# Substitutions in a 63-residue minibinder against a tetratricopeptide repeat protein

The target was a tetratricopeptide repeat protein from Desulfovibrionales.

Target sequence: MDMDKDVASAIVLERCNCYDSALEAAKKALIKDELPPDQIQATRDVVRSLGALYYKQNCLEKILECYHLLQDISPEDPEKKMDQPEIRVKLRSDLHDMFKALEDIPENEGKNQEQLLGEAVTMLVLNYSANQEIRNLILEKAEKVFSDHKKTVKESS

Starting binder, the first template: SKDEAIAAIVEAIKSGDFSSPAILPALAQMSDEDFERFLAFYREIVGRDISPEEMEEIVARYR

This is the structural model for those sequences.
Amino acid sequence: MDMDKDVASAIVLERCNCYDSALEAAKKALIKDELPPDQIQATRDVVRSLGALYYKQNCLEKILECYHLLQDISPEDPEKKMDQPEIRVKLRSDLHDMFKALEDIPENEGKNQEQLLGEAVTMLVLNYSANQEIRNLILEKAEKVFSDHKKTVKESS
Amino acid sequence: SKDEAIAAIVEAIKSGDFSSPAILPALAQMSDEDFERFLAFYREIVGRDISPEEMEEIVARYR
Repeated sequence: MDMDKDVASAIVLERCNCYDSALEAAKKALIKDELPPDQIQATRDVVRSLGALYYKQNCLEKILECYHLLQDISPEDPEKKMDQPEIRVKLRSDLHDMFKALEDIPENEGKNQEQLLGEAVTMLVLNYSANQEIRNLILEKAEKVFSDHKKTVKESS
Repeated sequence: SKDEAIAAIVEAIKSGDFSSPAILPALAQMSDEDFERFLAFYREIVGRDISPEEMEEIVARYR
């Protein structure tokens, strides 16, 4: 199976410390419907590495982007929803209709409702993060996600 | 084949021409050890470490 161009780009760019470009390539790869599971996983490994690096730089916006990209159904078992808790809410119909209208904006082509909601939650978290106490709480949550994926001595074969 | 991919990368470094469609997939599929060897060989031939900007240029050629 030929490796997807965006997957390959993400891997190579991360290896050469092109962090922002690697993140953009990873975003393009992960919205695709037909990637082989091993390529999905390789791309997610890149995103985890980027998140750890952005965490060391205290770049909350990029940390949250990485975290959102890793909020997943397992690539090996799509019926198993690990680390993706479900929230059910009722919205006023006007708010629901405004949110649905965002699906029609060209910038959102290829995005589903879960991705759009994730972006909305990210914006809300960033707004609250202007408060240093809240920012510290957010960073504590991100630390667990990314500290377990820190670049360390690689597993030998 | 892996040997053909490695040969293409070696020739790209020597010539400065990374336009072959095999280069990007080959770089992405390298083990960490092989990627370190690629970086060392690039430094040996070119006389400096590859920069992030140079790598972005190589990747951009595949767009």

All structures were modeled, and whether a substitution strengthened, weakened or preserved binding was likewise judged by computation, not by measurement.

## 1. Q29D and P52K

This variant carried two substitutions in the binder. Gln29, in helix 2, had packed against target Met3. Pro52, in helix 4, had made only slight contact with target Cys16 and Cys18. When Q29D and P52K were modeled together, the complex with the target was predicted to be strongly destabilized, and the template was retained. The variant had no reliable modeled placement, so no new contacts could be read. Both substitutions introduced charge, which may have suited these surroundings poorly, but their effects could not be separated.

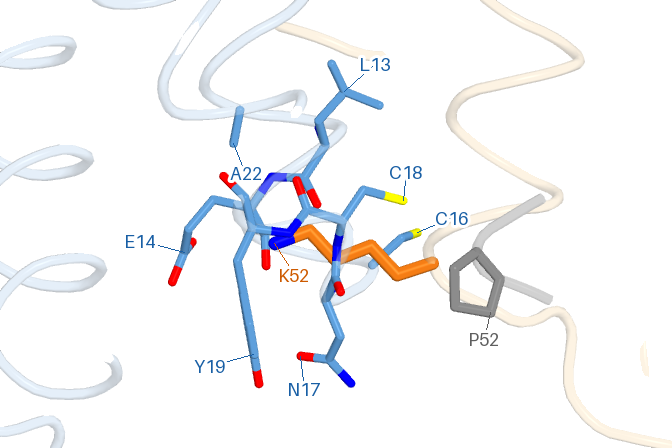
Close-up of P52K, with the variant laid onto the earlier design's pose: the old side chain is gray, the new one orange, and target residues including Cys16, Asn17 and Cys18 blue. These views use one predicted model apiece and draw its polar contacts as dashes; some don't hold up in repeat predictions, and the text doesn't count them.

## 2. E33A

Glu33, in binder helix 3, had no steady contact with the target. Flag on E33A: possible no-op for affinity, as the variant was predicted to be about equal to the template, which stayed in place. Ala33 also lacked a steady target contact. The likely reason is that the side chain at this position took little part in the interface.

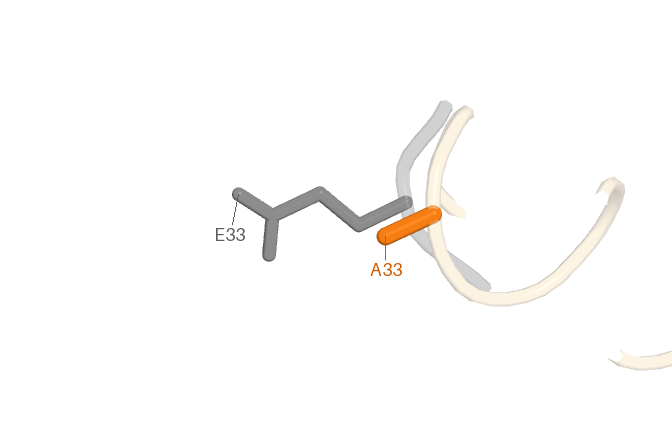
Close-up of E33A, where no target residue is close enough to be drawn.

## 3. D32Q and E56D

Two binder positions changed together. Asp32, in helix 3, had formed a salt bridge with target Arg15. Glu56, in helix 4, had packed against target Cys18 and Ser21 and hydrogen-bonded to Ser21. Introduced into the binder, D32Q and E56D gave a predicted affinity that was severely compromised, and the template did not change. No dependable pose was obtained. Glutamine is neutral and could not have replaced the salt bridge, while aspartate is shorter than glutamate; either change, or both, may have contributed.

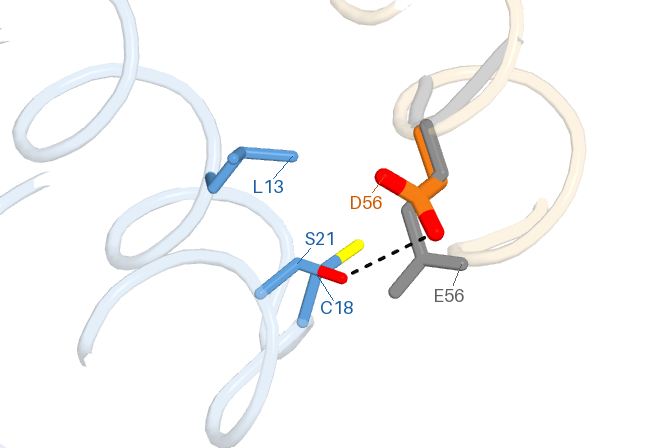
Close-up of E56D with target Leu13, Cys18 and Ser21.

## 4. L27F

Leu27, in binder helix 2, had hydrogen-bonded through its backbone to target Arg15. When L27F was modeled, the complex was predicted to be strongly destabilized, so the template was kept. The binder could not be placed with confidence. Phenylalanine is bulkier than leucine, but the recorded contact belonged to the backbone and did not by itself explain the size of the loss.

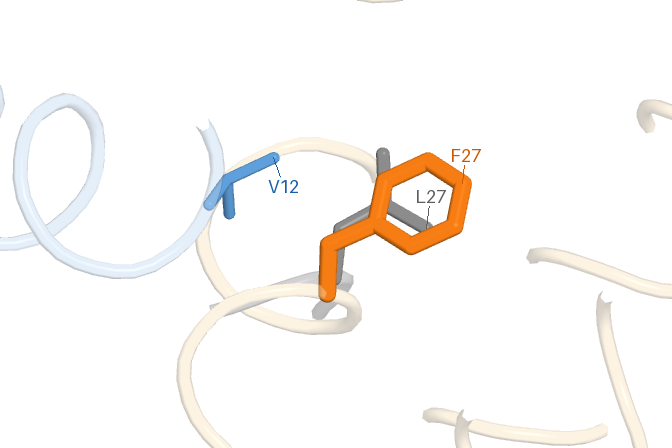
Close-up of L27F with target Val12.

## 5. M55R

Met55, in binder helix 4, had packed against target Val12 and Cys16. Flag on M55R: possible affinity loss, predicted to be large. The template remained unchanged. No trustworthy arrangement emerged for Arg55. A likely reason is that a charged side chain was a poor substitute for a nonpolar one beside Val12.

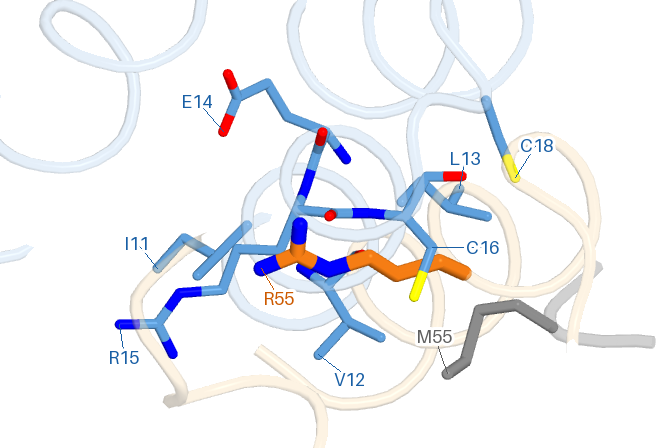
Close-up of M55R, with the variant laid onto the earlier design's pose, near target Val12, Arg15 and Cys16.

## 6. A28V

Ala28, in binder helix 2, had packed against target Met3, Ala8 and Ile11. Introduced into the binder, A28V gave a predicted affinity that was severely compromised, and the template was carried on as before. The modeled complex was too uncertain to yield new contacts. Valine is nonpolar, like alanine, but larger, so limited space at this contact is a plausible reason.

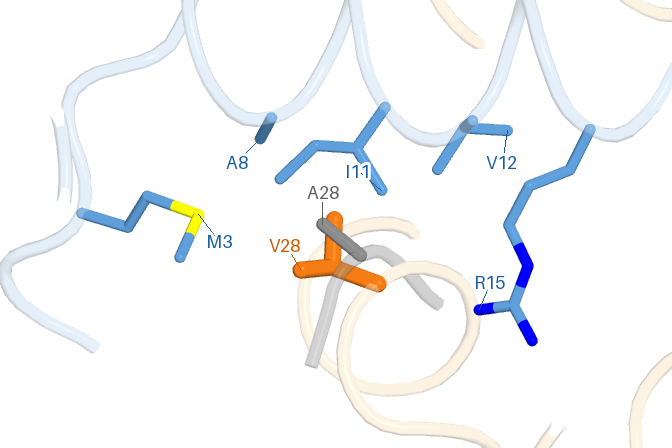
Close-up of A28V with target Met3, Ala8, Ile11, Val12 and Arg15.

## 7. V59S

Val59, in binder helix 4, had packed against target Ser9 and Leu13. When V59S was modeled, the complex was predicted to be strongly destabilized, and the template stood. The position of the variant on the target was unreliable. Serine is smaller and more polar than valine, and probably offered less nonpolar contact to Leu13.

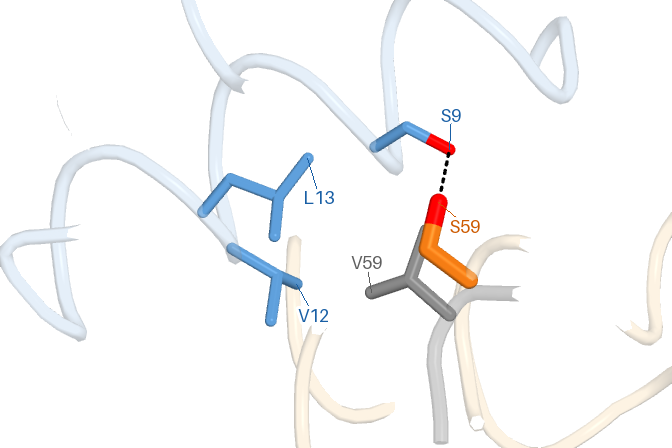
Close-up of V59S with target Ser9, Val12 and Leu13.

## 8. E56W

Glu56 of the binder, still present in the template, had packed against target Cys18 and Ser21 and hydrogen-bonded to Ser21. Flag on E56W: possible affinity loss, again predicted to be large. The template was not replaced. Trp56 had no confidently modeled contacts. Tryptophan is much bulkier than glutamate and lacks its negative charge, and either difference may have been unfavorable.

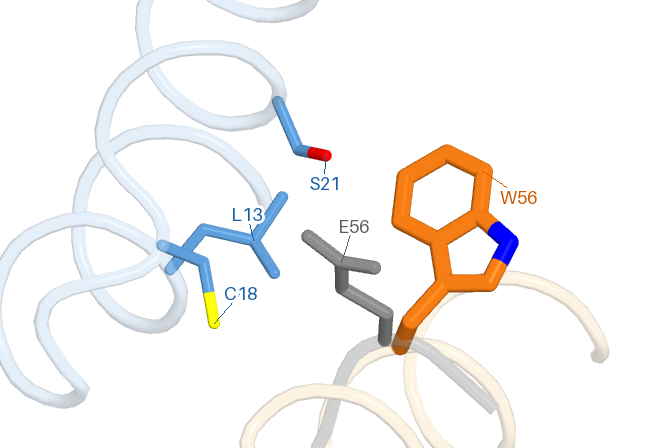
Close-up of E56W with target Leu13, Cys18 and Ser21.

## 9. D32R and F41L

Both substitutions lay in binder helix 3. Asp32 had formed a salt bridge with target Arg15, whereas Phe41 had no steady target contact. Introduced into the binder, D32R and F41L gave a predicted affinity that was plainly improved, and this variant became the new template. Arg32 formed a salt bridge with target Glu14, while Leu41 remained without a steady contact. Elsewhere, Glu56 gained packing against target Leu13, and Val59 against Val12. The opposite charges of Arg32 and Glu14 offer a likely reason, although F41L was never tested separately.

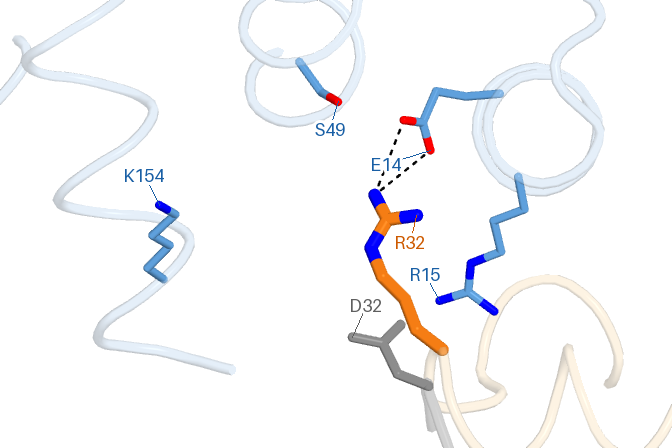
Close-up of D32R with target Glu14, Arg15, Ser49 and Lys154.

## 10. L27K

In the new template, Leu27 of the binder still hydrogen-bonded through its backbone to target Arg15. When L27K was modeled, the complex was predicted to be strongly destabilized, and the template from trial 9 was retained. No confident placement was available for Lys27. The substitution added a positive charge, but the backbone contact alone did not account for the result.

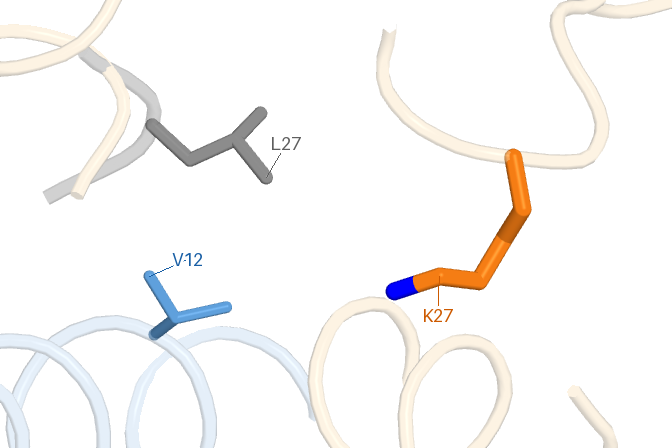
Close-up of L27K, with the variant laid onto the earlier design's pose, near target Val12.

## 11. A28T

Ala28 of the binder packed against target Ala8 and Ile11 in this template. Flag on A28T: possible affinity loss, predicted to be large, with no change of template. The pose was not reliable enough to assign contacts to Thr28. Threonine is both larger and more polar than alanine, and its added size may again have been poorly accommodated.

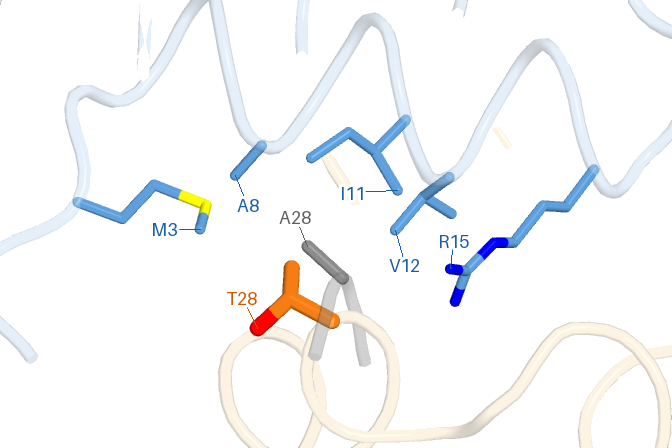
Close-up of A28T with target Met3, Ala8, Ile11, Val12 and Arg15.

## 12. F35Y

Phe35, in binder helix 3, had packed against target Val12, Arg15 and Cys16. Introduced into the binder, F35Y gave a predicted affinity that was compromised, and the template was left as it was. Tyr35 packed against Arg15 only, and the salt bridge between binder Arg32 and target Glu14 was lost. Tyrosine keeps the aromatic ring but adds a polar hydroxyl group, which probably fitted less well beside Val12 and Cys16.

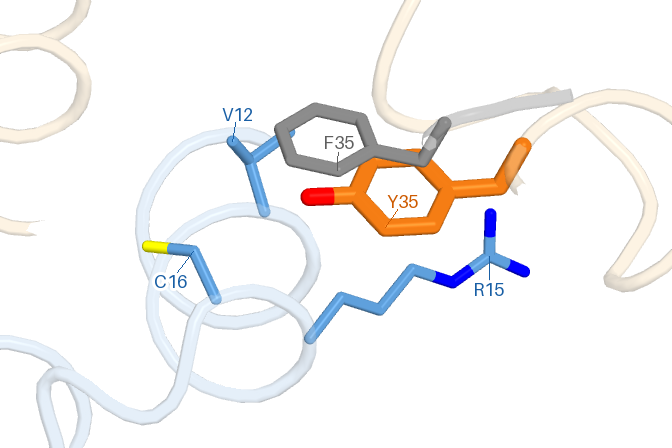
Close-up of F35Y with target Val12, Arg15 and Cys16.

## 13. E56Q

Glu56 of the binder now packed against target Leu13, Cys18 and Ser21, with a hydrogen bond to Ser21. When E56Q was modeled, the complex was predicted to be strongly destabilized, and the template was unchanged. Gln56 kept the hydrogen bond to Ser21 and its packing against Cys18, but lost its packing against Leu13 and Ser21. Binder Val59 also lost its contact with Val12. Glutamine is close to glutamate in size, so the missing negative charge may have mattered.

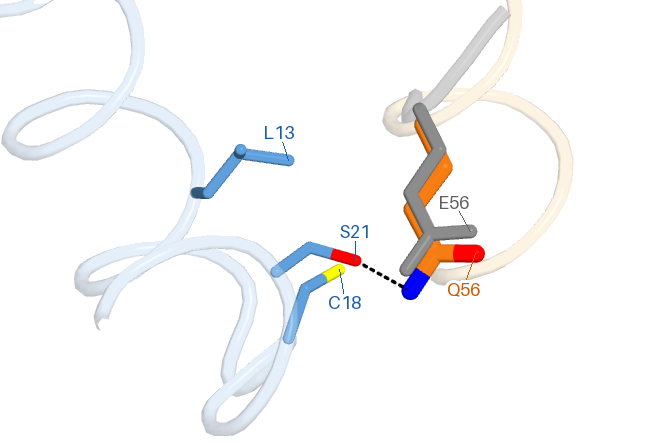
Close-up of E56Q with target Leu13, Cys18 and Ser21.

## 14. R63I

Arg63, in the binder's terminal loop, had packed against target Lys5 and formed a salt bridge with Asp6, despite lying near the like-charged Lys28. Flag on R63I: possible affinity loss, predicted to be large. The template was kept. Ile63 made only slight contact with Lys5, Asp6 and Ser9, and binder Val59 lost its packing against Val12. Isoleucine is uncharged and could not maintain the salt bridge, a likely contributor.

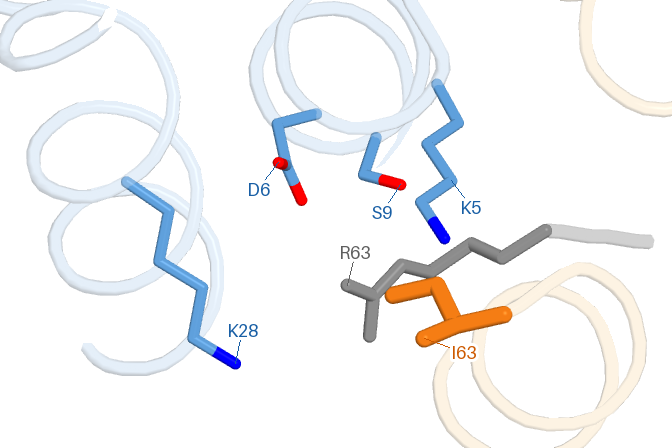
Close-up of R63I with target Lys5, Asp6, Ser9 and Lys28.

## 15. A28G

Ala28 of the binder had packed against target Ala8 and Ile11. Introduced into the binder, A28G gave a predicted affinity that was plainly improved, and the variant became the new template. Gly28 made only light contact with target Met3, Ala8, Ile11 and Val12, while binder Leu24 lost its packing against Val12. The gain therefore did not come from more extensive contacts at these positions; relief of crowding is a possible reason.

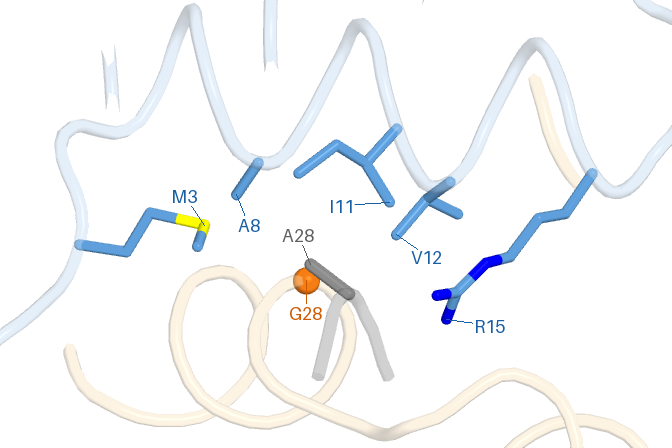
Close-up of A28G with target Met3, Ala8, Ile11, Val12 and Arg15.

## 16. P52K

Pro52, in binder helix 4, had made slight contact with target Cys16 and Cys18. When P52K was modeled by itself, the complex was predicted to be destabilized, and the template from trial 15 was retained. Lys52 packed against target Asn17 and Cys18. These contacts were firmer than those of proline, so the contact record did not explain the loss.

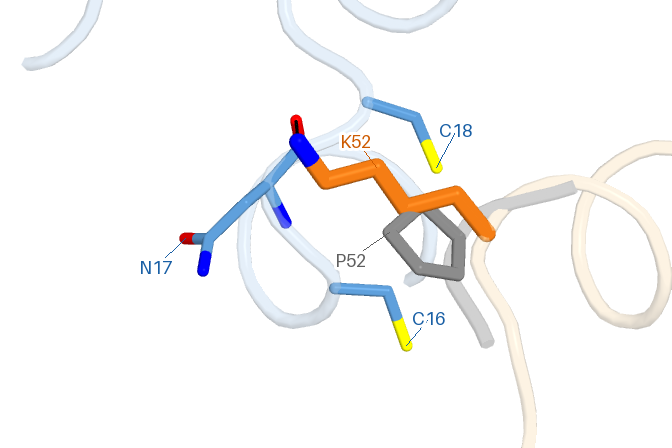
Close-up of P52K with target Cys16, Asn17 and Cys18.

## 17. Q29E

Gln29, in binder helix 2, had packed against target Met3. Flag on Q29E: possible affinity loss, predicted to be large, and the template was not replaced. Glu29 had no steady target contact. Glutamate is similar in size to glutamine but negatively charged, which probably made it less suitable beside the nonpolar Met3.

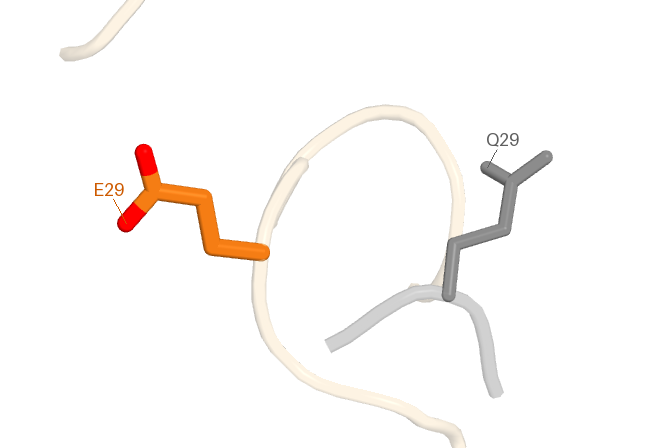
Close-up of Q29E, with the old binder laid onto the new pose and no target residue close enough to be drawn.

## Final design

The best-ranked design was the variant from trial 15, which combined D32R, F41L and A28G. Its predicted improvement over the starting binder was large, and its interface was modeled with confidence.

Final binder sequence: SKDEAIAAIVEAIKSGDFSSPAILPALGQMSREDFERFLALYREIVGRDISPEEMEEIVARYR

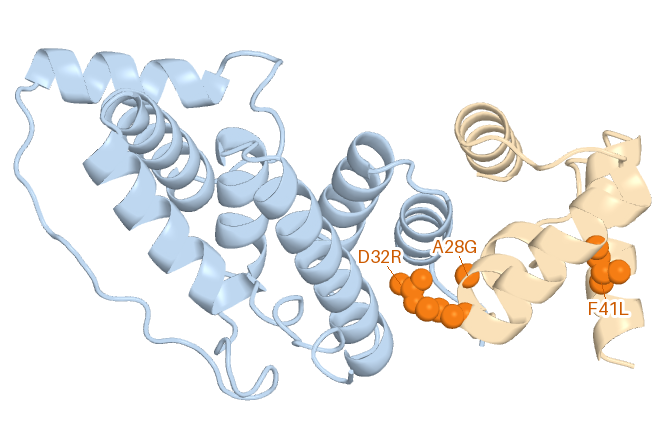
The whole final complex, with the target pale blue, the binder pale orange, and the side chains that differ from the start shown as orange spheres.

## What this target wants from a binder

The predictions favored a largely nonpolar core flanked by matched charges. Phe35, Met55 and Val59 of the binder supplied the core, packing around target Val12, with Cys16 and Leu13 nearby. Polar or charged replacements at these positions were all predicted to weaken binding.

Binder helix 2 favored a very small residue at position 28: glycine ranked above alanine, while valine and threonine were predicted to be much worse. Position 29 favored neutral glutamine against Met3; glutamate was unfavorable alone, and aspartate was tested only alongside P52K. Leucine was favored at position 27 over phenylalanine and lysine, for reasons the contacts left unclear.

At the edges, Arg63 suited target Asp6, and Arg32 was paired with Glu14, though the benefit of D32R remained tied to F41L. Glu56 was favored beside Cys18 and Ser21; glutamine and tryptophan were much worse, and aspartate failed only in combination with D32Q. Proline was preferred to lysine at position 52, while position 33 appeared tolerant of alanine.

The predictions therefore advised against bulk at position 28, charge at positions 29 and 55, and loss of the charged groups at positions 56 and 63.